Designing a minibinder against endoribonuclease YbeY

The surface that the binder covered on YbeY, an endoribonuclease from Alphaproteobacteria, was made up of one face of a helix, several strands and nearby loops. It offered aromatic and aliphatic side chains, with a cluster of acidic residues to one side. All structures described here were computed, and every gain or loss in binding came from a model's assessment of them, with nothing measured.

Target sequence: MKKTDPTLIEQAGDWKGALPNIQQLVEQSCEAVADHLQFSRCYTLAVVLADDPFIQQLNAQFRGKDAPTNVLSFPADDEEGAELGDIILSLDTLAREAQAEQKELAAHCIHLVVHGVLHLLGYDHMQDDEAEEMEALEVAILAQLGIASPYESDYV

Starting binder, 87 residues: SEEELKEALRGMSPIRLIVLMIRMMQKIEDEERKRELEEIKNKFLSIDPDEGGEDRKEKLEELIEELVEFIMSLKDDIEESEERKNQ

Structure prediction before any mutation:
Amino acid sequence: MKKTDPTLIEQAGDWKGALPNIQQLVEQSCEAVADHLQFSRCYTLAVVLADDPFIQQLNAQFRGKDAPTNVLSFPADDEEGAELGDIILSLDTLAREAQAEQKELAAHCIHLVVHGVLHLLGYDHMQDDEAEEMEALEVAILAQLGIASPYESDYV
Amino acid sequence: SEEELKEALRGMSPIRLIVLMIRMMQKIEDEERKRELEEIKNKFLSIDPDEGGEDRKEKLEELIEELVEFIMSLKDDIEESEERKNQ
């Protein structure tokens, strides 16, 4: 039984041209998180498909950085409801990062959706052990989807 | 109700309001109504985060009221259409 119900919202960018299967990629990413964390109910979220100009406006206004970024996550304050919140993606930044790191765009997109969903669930870096827990979850979930770890640690 | 709507919108961060408006625009079929909502969204996007706190809060409240008026006006259009069909 599905445990997530993501709504894709097309704000900007030629997402269908770049990722014809974007709907399936987002759905699979969200379900992989839900399966790994064993969700007990169905949760909803919005995934806004956008571009650098749009996300830059948000980044400047809400994060104090006048620059594009790859993903922004905005949790809902609705614990009683099943709404997780909103994720915003920039196709332009995702494409540049995938090209620069010689990754498949689809794999990079899946990583950022997983990352965004974990943020909506309250994982963050308020404490060092929580930050390490979030990264370990990302690695485990991505491995389940057949995607290599995006992280390298300089310490051992 | 209108009062519950207003309270709910006041409880949302400005970014959540912007995303809500984008989501609403995807469901609105009337191009003129969609353009009106886009104008309200753009006003939220242009709120200067560095303005003085009292002026910024007043601008945000005005925009929330504008959004509430828009939503109520959209409801009125639906009710008028149903009344014409019942005649």

The binder's second helix supplied most of the starting contacts. Its P14, I15 and I18 gathered around target F62, and I15 also reached L58 and F74. Binder R16 formed salt bridges with target E83 and D86, V19 lay against V48 and D86, and I22 met I9, Q11 and F54. Further along, binder R23 touched target T7 and I9, while Q26 touched I9 and hydrogen-bonded to the backbone of E10. Binder L45, I47 and P49, from the third helix and the following loop, lined the target helix at Q57, L58 and Q61.

Each variant was made from the best design so far, called the template, and compared with it. Changes always refer to binder residues.

1. The I15M/R16Q variant probably bound the target worse, according to the prediction. In the template, I15 rested among target L58, F62 and F74, and R16 paired with the acidic E83 and D86. The variant could not be placed reliably, so its contacts were unknown. Methionine is more flexible than isoleucine, and glutamine has no charge with which to form a salt bridge. Either change could have been responsible, and the starting design remained the template.

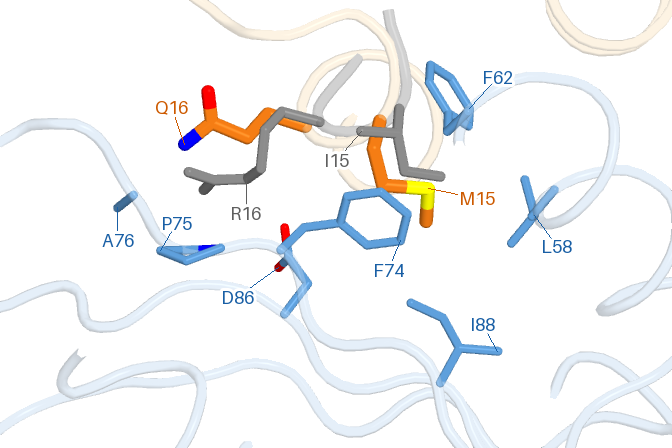
I15M/R16Q near target L58, F62, F74 and D86, with old side chains in gray, new ones in orange and target residues in blue. Here and below, any dashes link polar atoms that lie close in one sampled model; the text counts only contacts that most of the models share.

2. The E69S variant's predicted grip on the target was about as tight as before. Position 69, in the fourth helix, made no lasting contact with the target as either glutamate or serine. Removing a charge away from the interface apparently mattered little, and the change was not kept.

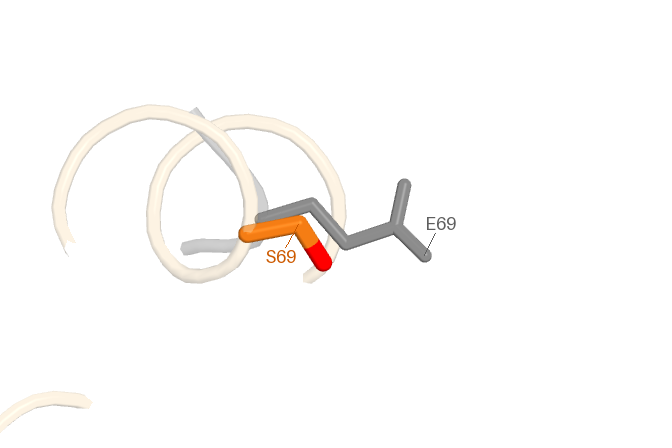
E69S, with no target residue near enough to be drawn.

3. What I22K did to predicted binding was reduce it sharply. I22 had lain against target I9, Q11 and F54, a largely nonpolar patch, and with lysine there the model found no dependable arrangement of the complex. Burying a charged amine costs it its surrounding water, and this patch likely offered no acidic partner in return. The template kept I22.

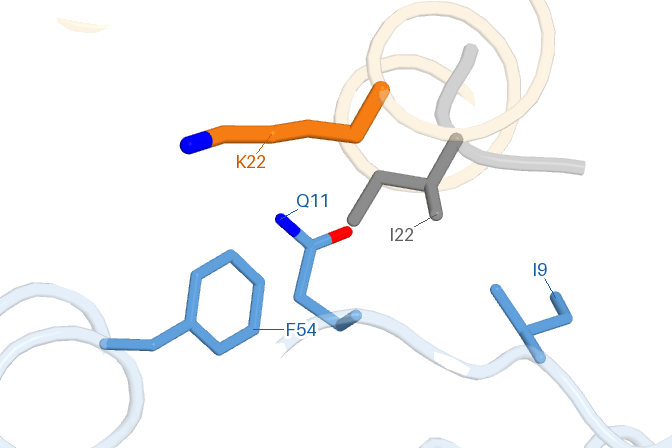
I22K beside target I9, Q11 and F54.

4. The V19G/S46I variant was predicted to bind far worse. V19 had sat against V48 and D86 on the target's strands, whereas S46, in the third helix, only grazed target Q61. The variant's position on the target was uncertain. Glycine removes the side chain and tends to destabilize a helix, which made V19G the more obvious suspect, but the bulkier I46 may have contributed. Neither change was kept.

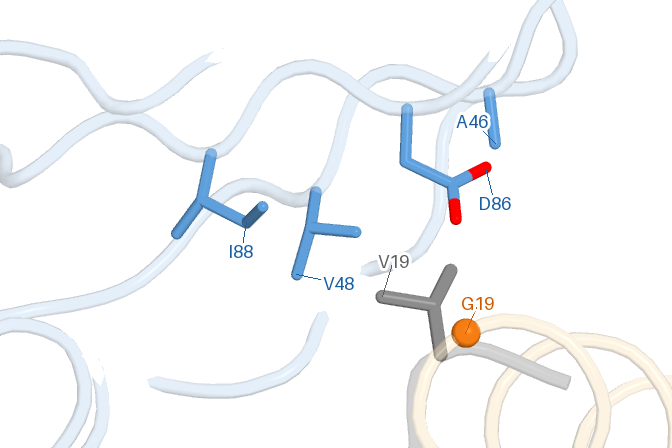
V19G with target A46, V48, D86 and I88.

5. The I15P variant's computed grip was much tighter than before. Isoleucine had touched target L58, F62 and F74. Proline gave up L58 but held both phenylalanines, and the neighboring binder R16 gained a contact with F74. Proline usually disrupts the middle of a helix but is well tolerated in the first turn, where this one sat. Its compact ring may have suited the aromatic faces, stiffened the start of the helix and let R16 settle closer. This variant became the template.

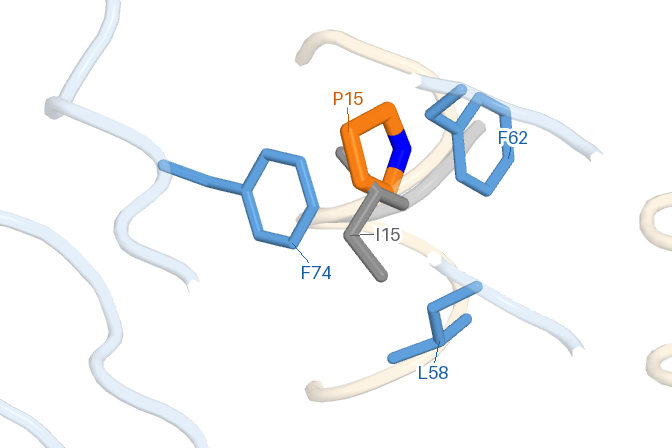
I15P among target L58, F62 and F74.

6. The effect of R16E/R56Q on modelled binding was a large reduction. In the new template, R16 lay along target F74 and A76 and formed salt bridges with E83 and D86, while R56, in the fourth helix, merely brushed Q61. No trustworthy complex emerged for the variant. Glutamate at 16 would have faced like charges, so repulsion was the likely explanation, although R56Q was not tested separately. Both changes were dropped.

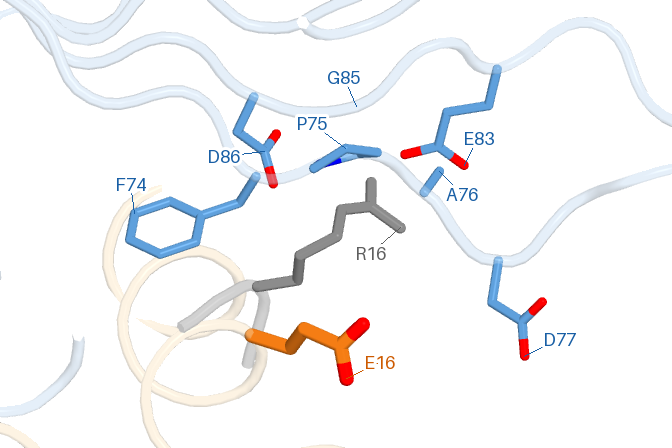
R16E near target F74, A76, D77, E83 and D86.

7. The E54K variant probably bound about as well as the template, by the model's estimate. This was also a charge reversal, but at a fourth-helix position where neither side chain consistently reached the target. The cost of reversing a charge seemed to depend on what that charge faced. The template stayed as it was.

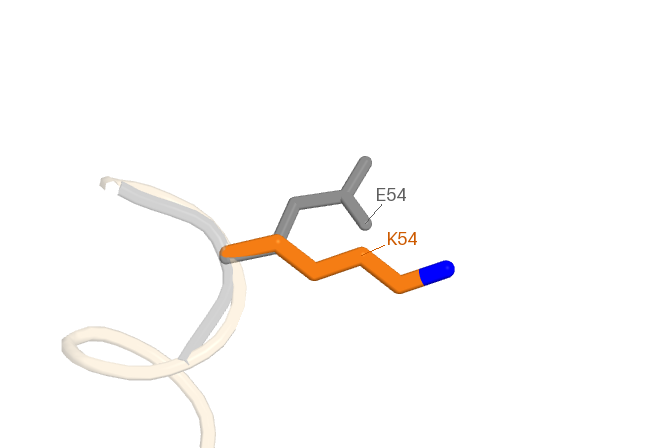
E54K, which had no target residue close enough to show.

8. The I22L/R23G variant's grip was predicted to be tighter than before. Leucine kept the contacts with target Q11 and F54 that isoleucine made in the template, preserving the nonpolar character that lysine had lacked. R23 had rested on target I9, which glycine only skimmed, and binder Q26 gained a hydrogen bond to the backbone of target L8. Removing the long arginine may have let the helix approach that strand, or leucine may simply have fitted better. Their contributions could not be separated, and both were carried forward with P15 in the new template.

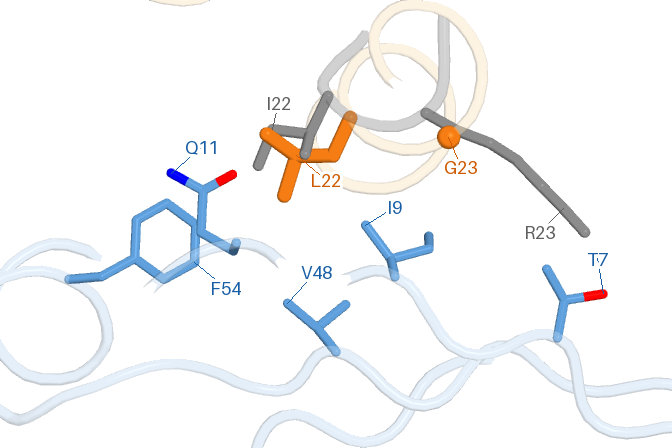
I22L/R23G facing target T7, I9, Q11, V48 and F54.

9. What P15I did to computed binding was reduce it greatly. The change restored the original isoleucine in place of the proline that lay against target F62 and F74, and the model could no longer settle on a placement. Isoleucine had been accommodated in the starting design, so it was not simply too large for the site. More likely, the template now depended on the helix position that proline encouraged. P15 was retained.

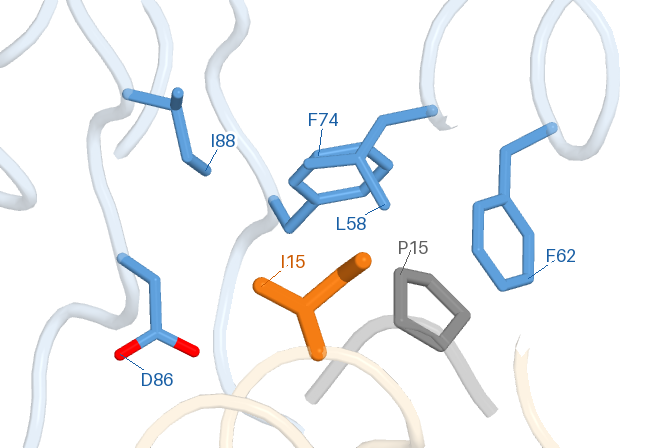
P15I with target L58, F62, F74, D86 and I88.

10. The S13I/P15I variant bound far worse in the prediction. The backbone of S13, in the loop before the second helix, had hydrogen-bonded to target D77, whereas I13 made no persistent contact. I15 touched F62 and F74 and regained L58, but binder R16 lost F74 and A76, and L22 lost Q11. A larger side chain could thus touch more of the target while its neighbors touched less, as if the helix had shifted. Since P15I alone had already done badly, the cost of S13I was unclear. Neither was kept.

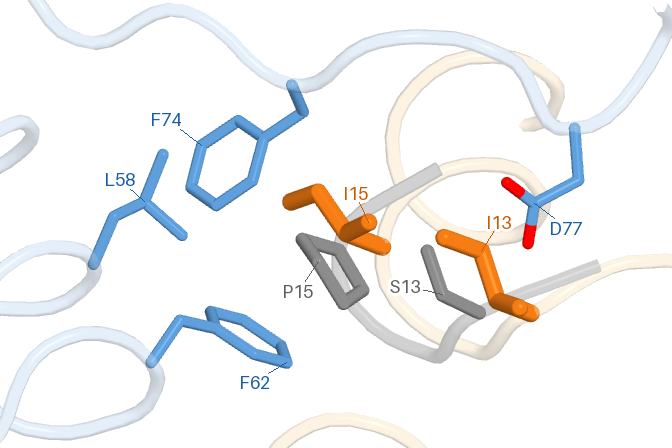
S13I/P15I near target L58, F62, F74 and D77.

11. The R16K/L17S variant's modelled grip was looser than before. R16 had lain along target F74 and A76 and formed salt bridges with D77, E83 and D86. Lysine preserved only the bridges to E83 and D86. Position 17 had no regular target contact before or after. Elsewhere, binder L22 exchanged target Q11 for V48, and Q26 picked up I9. Positive charge alone seemed insufficient, perhaps because arginine's broad, flat guanidinium group can span several carboxylates and lie against an aromatic ring. L17S might also have weakened the helix, and the template was left unchanged.

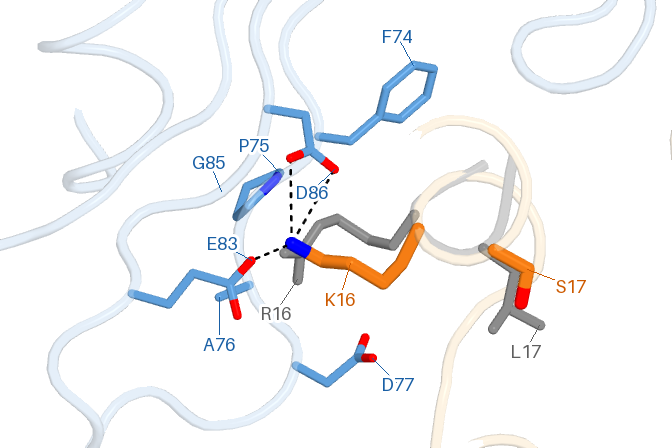
R16K/L17S with target F74, A76, D77, E83 and D86.

12. P14T did essentially nothing to predicted binding. At the start of the second helix, threonine lay against target F62 as proline had, and binder L45 gained a backbone hydrogen bond to Q61 without evident benefit. This position apparently had no strict need for a proline ring. The change was not adopted.

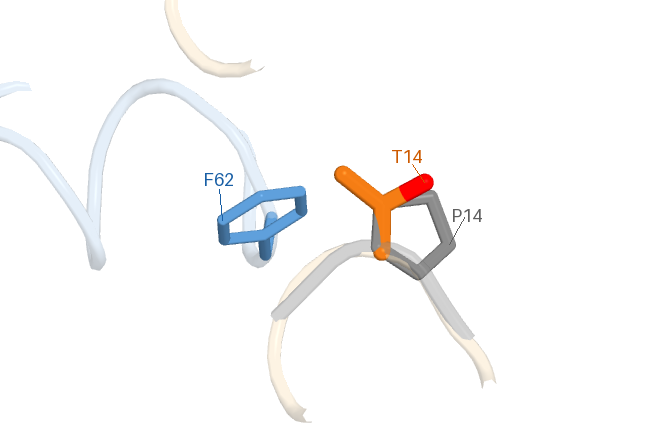
P14T next to target F62.

13. The P15I/E39K variant was expected from the model to bind far worse. It replaced the proline touching target F62 and F74, along with a third-helix glutamate that had no stable contact, and it yielded no reliable complex. The loss of P15 was enough to account for this, and E39K offered no visible rescue. Both were discarded.

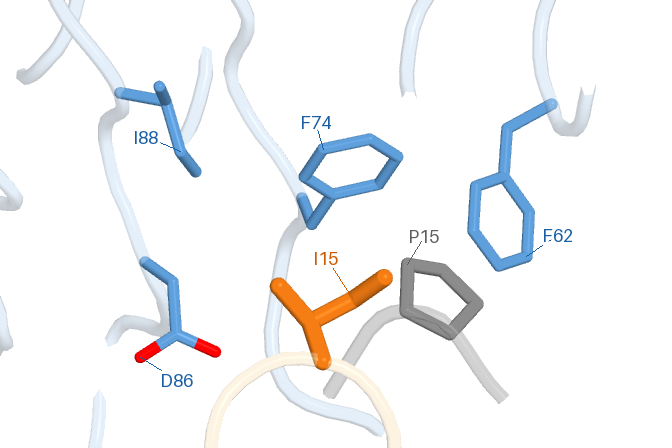
P15I near target F62, F74, D86 and I88.

14. The V19A variant's predicted grip was much looser than before. Valine had fitted against target V48 and D86, and with alanine the binder's placement became uncertain. Alanine favors helices, so a weakened helix was an unlikely explanation. The missing methyl groups probably left a gap against the target's strands, which would also fit the earlier result with V19G/S46I. V19 stayed.

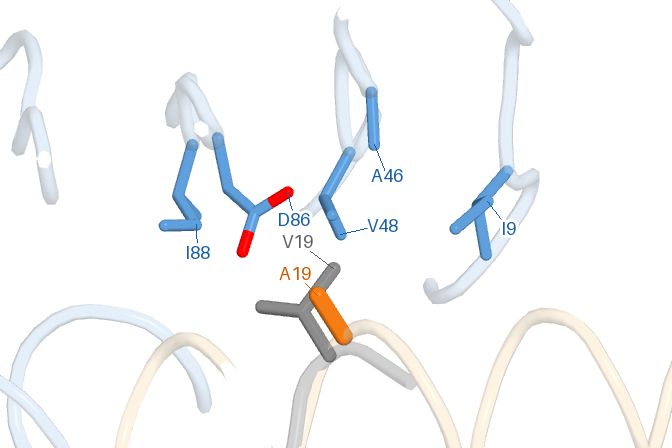
V19A laid onto the template's pose, with target I9, A46, V48, D86 and I88.

15. P49L left computed binding essentially where it was. In the loop after the third helix, proline had only lightly touched target Q61. Leucine lay against both Q61 and F62, and binder L45 gained a backbone hydrogen bond to Q61. The contacts did not explain why this brought no gain, and the template kept P49.

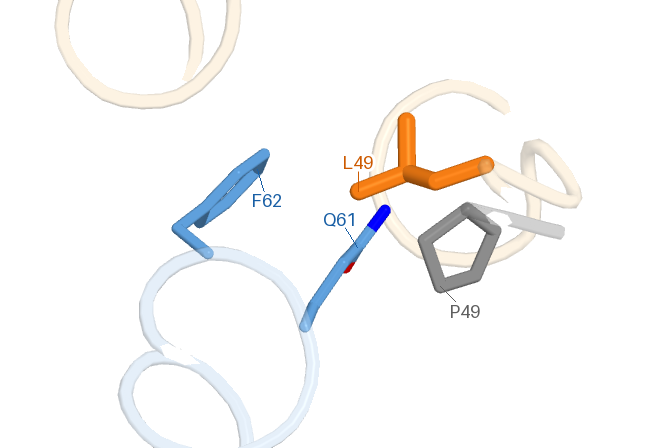
P49L beside target Q61 and F62.

16. The V68M variant probably bound about equally well, as modelled. Neither valine nor the longer methionine at this fourth-helix position made sustained contact with the target, and the binder seemed to accommodate the swap. It was not carried forward.

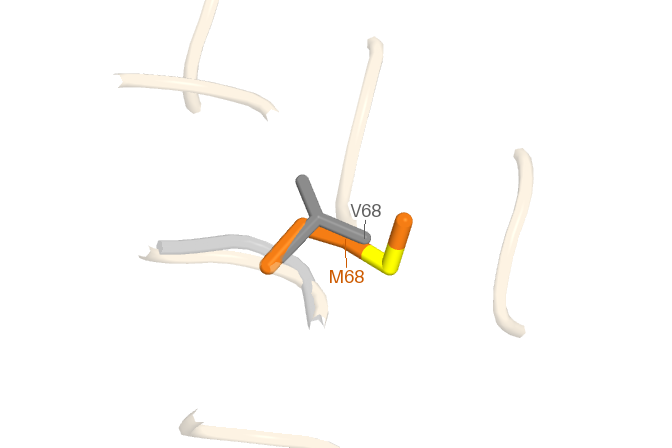
V68M, with no target residue within drawing distance.

17. The P15I/P49L variant's grip was computed to be much looser than before. P15 had rested on target F62 and F74, and P49 had grazed Q61, but the variant had no dependable placement. Because P49L alone had been neutral and P15I alone strongly unfavorable, the loss pointed to position 15. The template was retained.

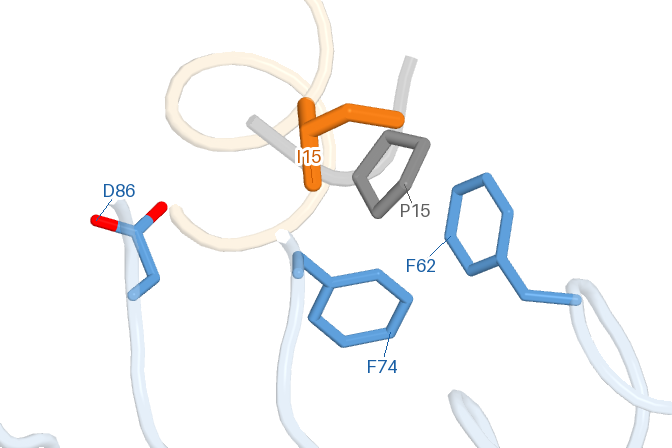
P15I with target F62, F74 and D86.

The best design overall was that of variant 8, carrying I15P/I22L/R23G. It was predicted to bind far better than the starting design, and its interface was modelled with confidence.

Final binder: SEEELKEALRGMSPPRLIVLMLGMMQKIEDEERKRELEEIKNKFLSIDPDEGGEDRKEKLEELIEELVEFIMSLKDDIEESEERKNQ

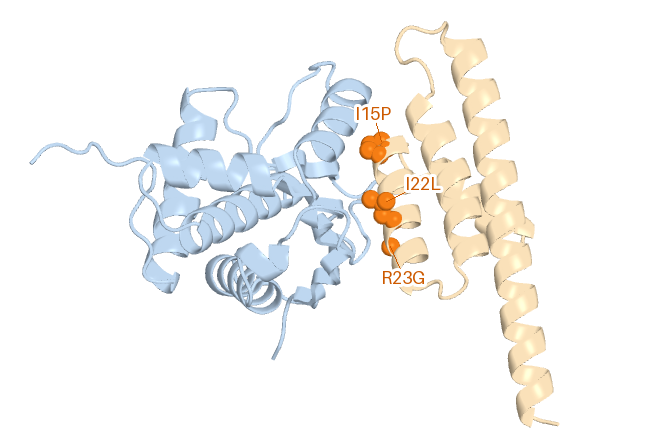
The final complex, with the target in pale blue, the binder in pale orange and the side chains that differ from the start as orange spheres.

For this target, the predictions favored an interface carried by binder positions 15, 16, 19 and 22 on the second helix. Position 15 did best with proline against target F62 and F74. Position 16 favored arginine, lying along F74 and A76 and reaching the acidic D77, E83 and D86. Position 19 called for the bulk of valine against V48 and D86, and position 22 for an aliphatic side chain beside Q11 and F54, with leucine doing best in the company of glycine at 23. In support, binder P14 and I18 covered target F62, S13 and Q26 made hydrogen bonds at either end of the patch, and L45 and I47 met Q57 and Q61.

The predictions argued against returning to isoleucine at 15, shrinking 19 or putting lysine at 22. Every variant that replaced R16 also lost ground, although each carried a second change. Threonine at 14, leucine at 49 and the changes at 54, 68 and 69 were tolerated but offered no predicted advantage.